# Substitutions in a minibinder against a URO-D domain protein

The target was a uroporphyrinogen decarboxylase (URO-D) domain-containing protein from a marine sediment metagenome.

Target sequence: MDMYYREKEINYLLDGITDFNVEISKKIVKLGIVDGLRTGDDVGAQGGMVISPEMFRKFFKKRYKKIWEIYKDKNLPIFHHSCGNIMEIIPDLIEIGLDVLTPIQPEAMDPKELSKRFGKRLSFLGGISTQSTLPFGIPQDVRNEIINRIKVLGRDNGYIISPSHEVTSDCKDENFIMLIKTLEGYKKGEINIS

Starting binder: SLWWLTRRSPDSAPAEAVRAFERNGEPLVRVVLSQFVNSLFREARESDDPELRRRAERLTQLARDRFGDGGVAAVLADS

Folding the sequences together gives this model.
């Protein structure tokens, strides 16, 4: 069987899904009932991408652009959720209109490198480790991580502090309590970032 | 998957996206609490682990102390 035949079937399906989302997005934006869009995928893992960057560009980039531009044309922000190490496609996401990247797993992508390379073009959401600091650290580690992420990911544009993934039972309760206290203190202006 | 934010501000796009989220989004502390409490209750039911249930109950009390009874209802309703 011809591999070219399967590519045509994939494109037909993806085009159908894309056209549907485009038509719905046009109606939603015209009604003026939303303030932005969040999309998501699972193209990354901790060690790198699950699909090649070339396959992302071939099958997904232009289709994301078609959907995102409906919102960008109305000055509505784009949030994109993609777990894992997607460093190789972040330039592509910026090119097609990304505003905020999430969830920023520090184990997969170094926050310092993200900020240096992309911080002038992106804002970030997430960045608090659910795989290392919360399950295995001490409360001071949690506080120090939050302060560091604010300094690093919030340097050039905006940063929304959040755990990078759902917090589960492996999180130590004392670390979670420190997370909450630190977030509350930051909101009240009681934490000096300088 | 797709979901939407409620209101947009007009400043520079990346920085303004964050400000719009912070103005119109749910309080971060309540969102994080809701996620953890619900995760612990779910895991306690799946594993029949009374310690996980006790942890979830303690965190529910933390939510009550910070947000009152209405805040506890919101935390428990998220599932």

All structures and outcomes described here were predicted computationally, and none was verified by experiment.

## Design 1: L59→F

Binder L59, in helix 3, rested against target F176. Our model suggested that L59→F enhanced recognition of the target. The new ring kept that contact and also reached target D173 and I177, probably because a larger hydrophobic side chain covered more of this helix. This design replaced the start as the reference for comparison.

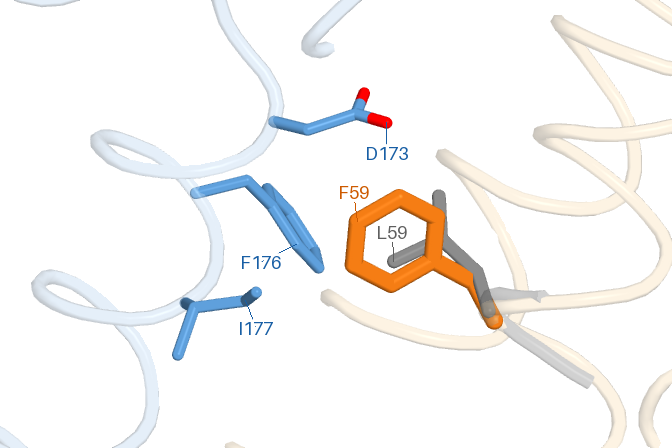
L59→F beside target D173, F176 and I177, with the old side chain gray, the new one orange and target residues blue. The close-ups each come from a single predicted structure, whose polar contacts are dashed; only those that persist from model to model count as bonds in the text.

## Design 2: L33→Q

Binder L33 met target F176 from helix 2. When L33→Q was examined, predicted binding was greatly diminished. The binder could no longer be placed reliably, perhaps because a polar amide found no hydrogen-bond partner against the aromatic ring. Leucine stayed.

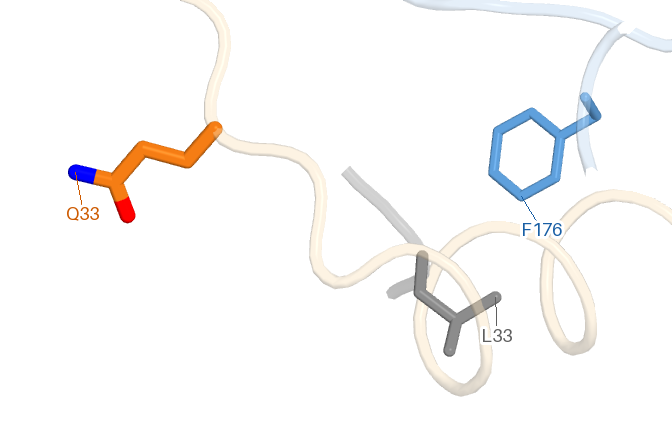
L33→Q laid onto the reference pose, with target F176.

## Design 3: S12→A

Binder S12, in the opening loop, hydrogen-bonded to target N157. Relative to the reference, S12→A made the predicted interaction neither stronger nor weaker. The bond disappeared with the hydroxyl and the binder shifted, its W3 meeting target R38 while its P14 left target D99. The bond may have been dispensable, or offset by the rearrangement. Serine was retained.

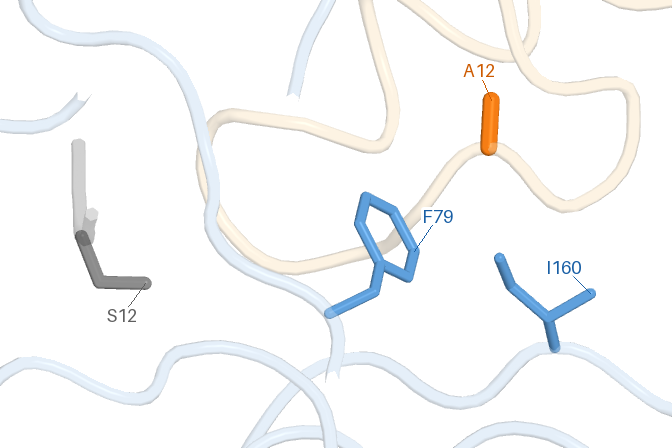
S12→A with target F79 and I160, the old binder laid onto the new pose.

## Design 4: L2→R/L5→M/R8→A/R58→K

In the reference, binder loop residues L2, L5 and R8 had no lasting target contacts, while R58 in helix 3 formed a salt bridge with target D173. The model suggested that these substitutions together enhanced recognition.

K58 preserved the positive charge and the bridge. Binder R2 grazed target K187, M5 brushed target Y186, and A8 just reached target N157 and G158, while binder V32 lost contact with target I180. These faint new contacts did not explain the gain, and no single substitution could be credited. All four were carried into the new reference.

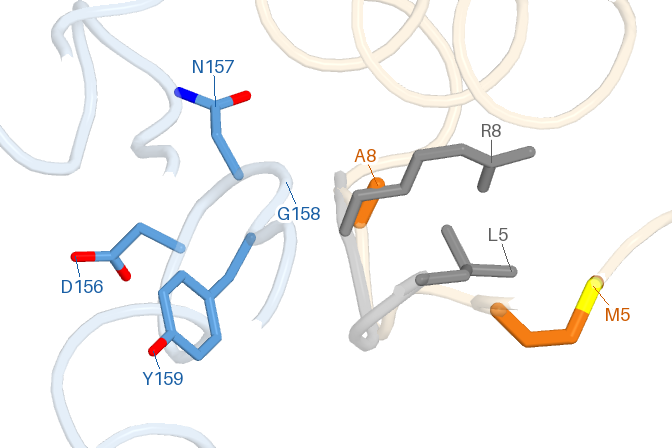
L5→M/R8→A with target D156, N157, G158 and Y159.

## Design 5: A15→N/F36→V/L40→R/R55→E

Binder A15, in helix 1, lightly touched target S123, N157 and G158. In helix 2, F36 lay against target V167, T168, C171 and F176, and L40 against target S169. R55, in helix 3, hydrogen-bonded to the target backbone at S169 and C171 and formed a salt bridge with D173.

Computed binding was sharply diminished by the combination, and no dependable binding arrangement emerged. Valine probably left much of the ring's space empty, and glutamate would have faced the like charge of target D173, but the individual effects were inseparable. The reference stood.

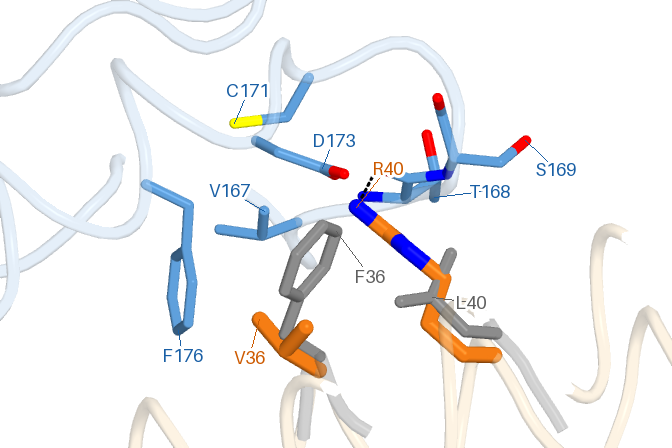
F36→V/L40→R with target V167, T168, S169, C171, D173 and F176.

## Design 6: R2→Q/R42→N/R55→N/F59→I

Binder R2 grazed target K187, and R42 in helix 2 paired with target E166. Binder R55 held target S169, C171 and D173, while F59 covered target D173, F176 and I177. Compared with the reference, these substitutions made the modelled interaction far weaker.

The binder's position became uncertain. Short, neutral asparagines could not reproduce the salt bridges, and isoleucine offered less surface than phenylalanine, so several losses may have added up. None of the changes was kept.

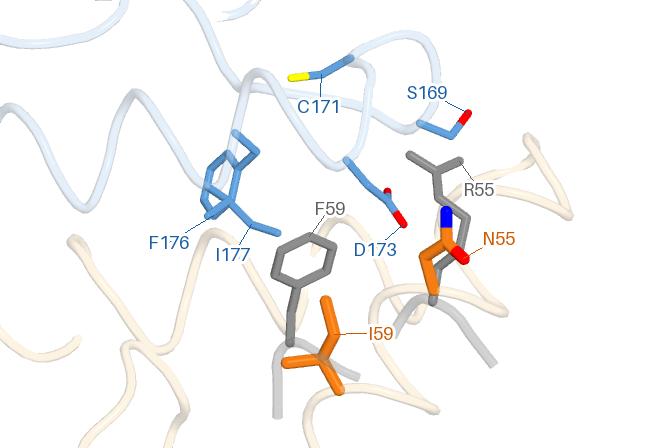
R55→N/F59→I laid onto the reference pose, with target S169, C171, D173, F176 and I177.

## Design 7: R2→Y/W3→V/L40→N/F59→N

Binder W3 leaned on target K187, which R2 only brushed. Binder L40 touched target S169, and F59 spanned target D173, F176 and I177. Our model suggested that this set severely hindered recognition.

The binder shifted: Y2 met target L37, V3 skimmed target R38, and N40 scarcely reached target S169. N59 hydrogen-bonded to target D173 but gave up the hydrophobic contacts. Binder S39 and R42 also lost their links to target E166, and E43 its bond to the target's S169 backbone. New packing by binder V32 and Q35 apparently could not compensate, and the reference was unchanged.

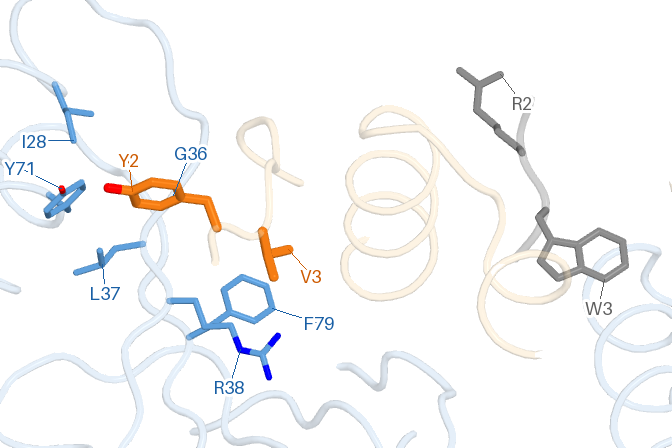
R2→Y/W3→V with target residues including L37 and R38, the old binder laid onto the new pose.

## Design 8: V29→L/L40→V/E43→P/R66→K

In binder helix 2, V29 touched target I180, L40 touched target S169, and E43 hydrogen-bonded to that serine's side chain and backbone. Binder R66, in helix 3, lay against target I180 and formed a salt bridge with E184. When these substitutions were examined together, predicted binding fell steeply.

The model found no trustworthy placement. Proline was a plausible cause, since it disrupts helices and lacks glutamate's hydrogen-bonding side chain, but the other changes may have contributed. The set was dropped.

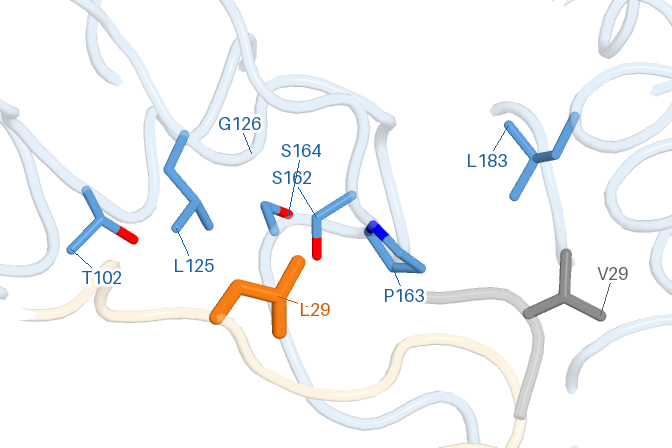
V29→L laid onto the reference pose, with target residues including L125, S162, P163 and L183.

## Design 9: G25→L

Binder G25, in the loop between helices 1 and 2, had no regular partner on the target. Relative to the reference, G25→L made the predicted interaction weaker. Leucine found no partner either, so contacts did not explain the result. Glycine tolerates backbone angles that other residues resist, which may have suited this turn, and it was kept.

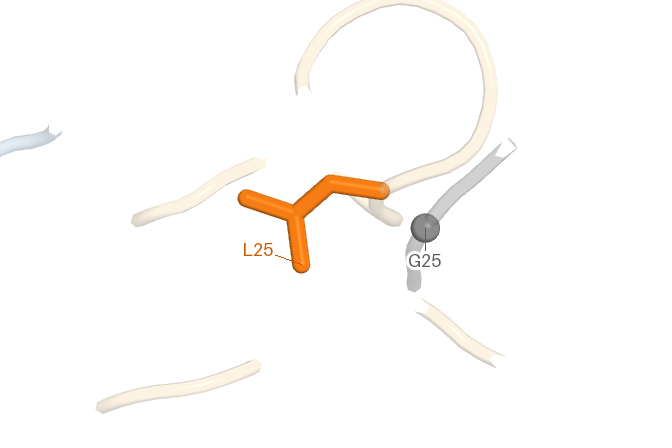
G25→L, with no target residue near enough to be drawn.

## Design 10: P14→T

Binder P14, in helix 1, nestled among target D99, R121, L122 and S123, with a backbone hydrogen bond to S123. The model suggested that P14→T hindered recognition. Threonine hydrogen-bonded to target S123 but lost the packing, and the binder shifted, separating its V18 from target G158. Proline's rigid ring probably supplied a fit that a hydrogen bond alone could not replace. Proline remained.

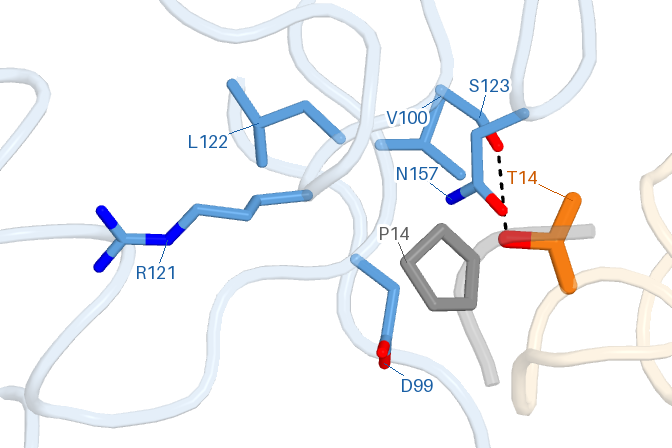
P14→T with target D99, V100, R121, L122, S123 and N157.

## Design 11: V32→N

Binder V32, in helix 2, sat against target P163 and F176. Expected binding was greatly diminished by V32→N. The binder adopted a different pose, with N32 making backbone hydrogen bonds to target I161 and S162. A polar side chain probably suited the original hydrophobic site poorly, and the new bonds did not appear to repay the loss. Valine stayed.

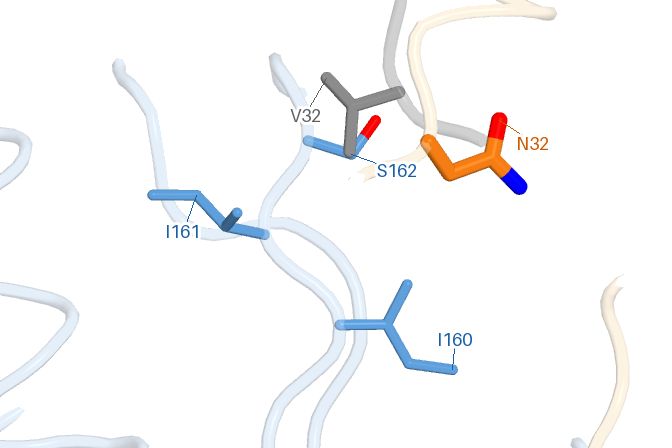
V32→N with target I160, I161 and S162, the old binder laid onto the new pose.

## Design 12: W3→P

Binder W3, in the opening loop, rested on target K187. Against the reference, W3→P left the computed interaction about as strong. Proline made no persistent contact, while binder S39 gained packing against target E166. Despite its size, the tryptophan seemed to contribute little. The substitution was not adopted.

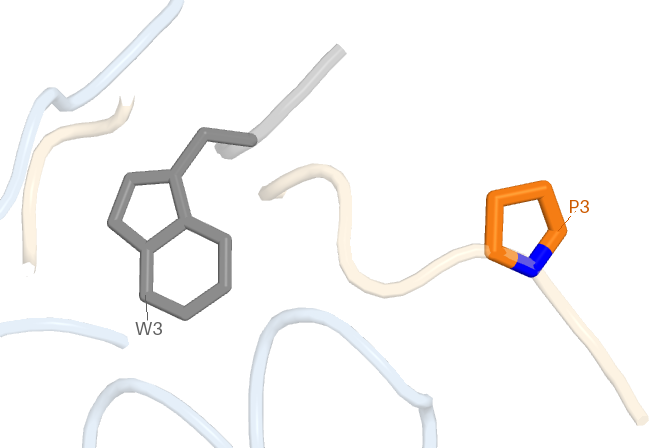
W3→P, the old binder laid onto the new pose, with no target residue near enough to be drawn.

## Design 13: V32→I

Binder V32 contacted target P163 and F176. Our model suggested that V32→I did not appreciably affect recognition. Isoleucine kept the same partners, and binder L28 gained contact with target I160. Together with design 11, this implied that hydrophobic character mattered here more than an extra carbon. The reference kept valine.

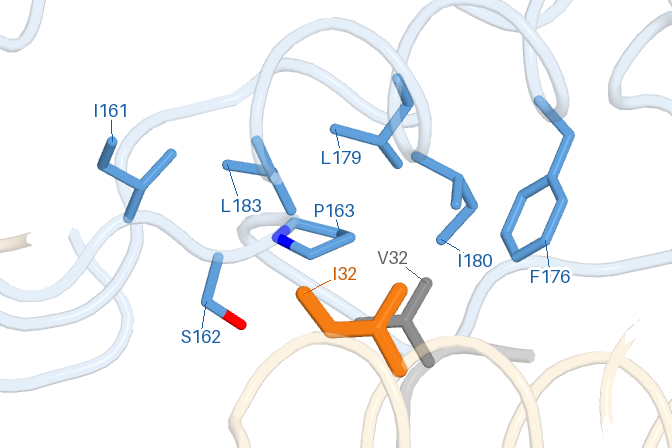
V32→I with target residues including I161, P163, F176 and I180.

## Design 14: R2→Q/F21→M/L33→I/R66→E

Binder R2 skimmed target K187, and F21 in helix 1 fitted against target F79, L125 and I160. Binder L33 touched target F176, while R66 engaged target I180 and E184. When this combination was examined, predicted binding was diminished.

Q2 and E66 had no stable contacts, and M21 retained only target F79. I33 kept target F176 and added I180, but binder P14 lost its packing with target L122 and its backbone bond to S123. The missing ring and the reversed charge near target E184 were likely causes, though neither was tested alone. The reference stood.

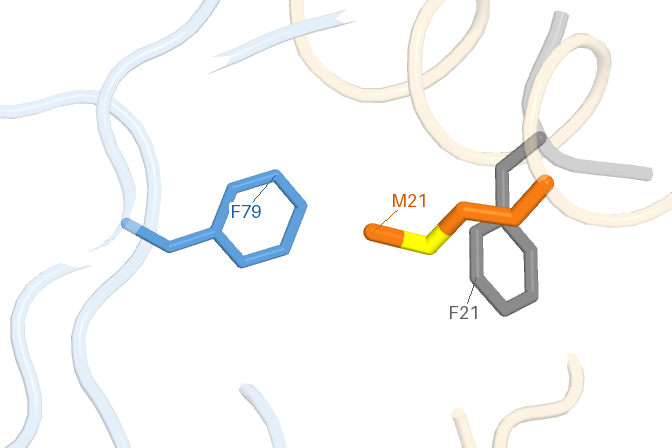
F21→M with target F79, the old binder laid onto the new pose.

## Design 15: R7→V

Binder R7, in the opening loop, made glancing contacts with target G154, N157, Y186 and I193. Relative to the reference, R7→V made the modelled interaction weaker. The binder shifted, and valine only brushed target D156 and N157. Such light contacts offered no clear explanation. Arginine was retained.

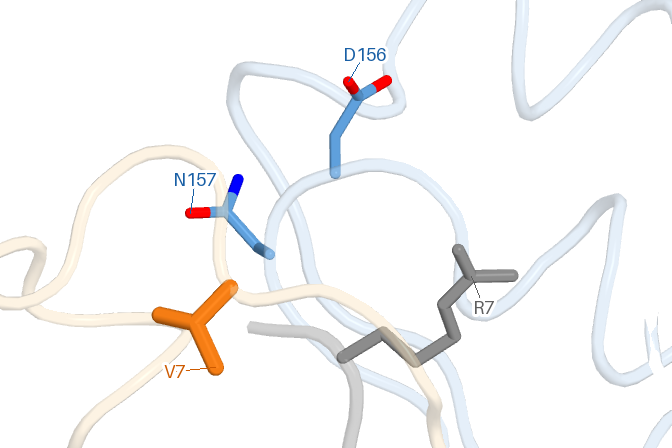
R7→V with target D156 and N157, the old binder laid onto the new pose.

## Design 16: S9→H

Binder S9, in the same loop, hydrogen-bonded to the backbone of target D156. The model suggested that S9→H left recognition essentially unaffected. Histidine formed no lasting contact, so the serine's bond was probably of little importance. The change was not carried forward.

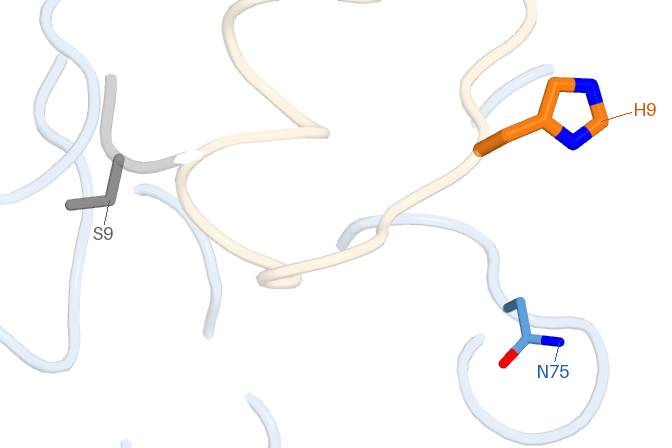
S9→H with target N75, the old binder laid onto the new pose.

## What this target wants from a binder

The best design was design 4, carrying L2→R/L5→M/R8→A/R58→K/L59→F. It was predicted to bind far better than the start, with a confidently modelled interface.

Final binder: SRWWMTRASPDSAPAEAVRAFERNGEPLVRVVLSQFVNSLFREARESDDPELRRRAEKFTQLARDRFGDGGVAAVLADS

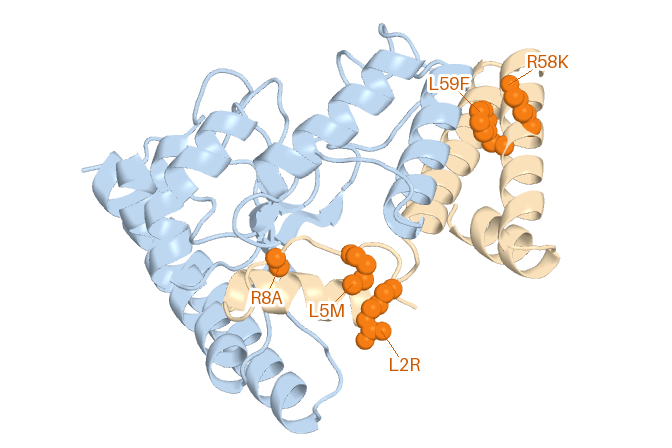
The final complex, with the target pale blue, the binder pale orange and side chains that differ from the start as orange spheres.

The predictions favored hydrophobic cover around target F176: phenylalanine at binder position 59, leucine at 33, and valine or isoleucine at 32. Binder F36 joined this patch, and F21 covered another around target F79, although both were changed only in combinations.

Around this core, the favored design placed positive binder residues at 42, 55, 58 and 66 opposite target E166, D173 and E184, with binder E43 bonding to target S169. That evidence also came from combinations. Single substitutions supported keeping binder R7, P14 and G25, whereas positions 3, 9 and 12 tolerated the replacements tried.

The predictions argued most clearly against polar amides at binder positions 32 and 33 and, more tentatively, against shrinking the aromatic side chains in the helices, removing or reversing the paired charges, or putting proline at position 43.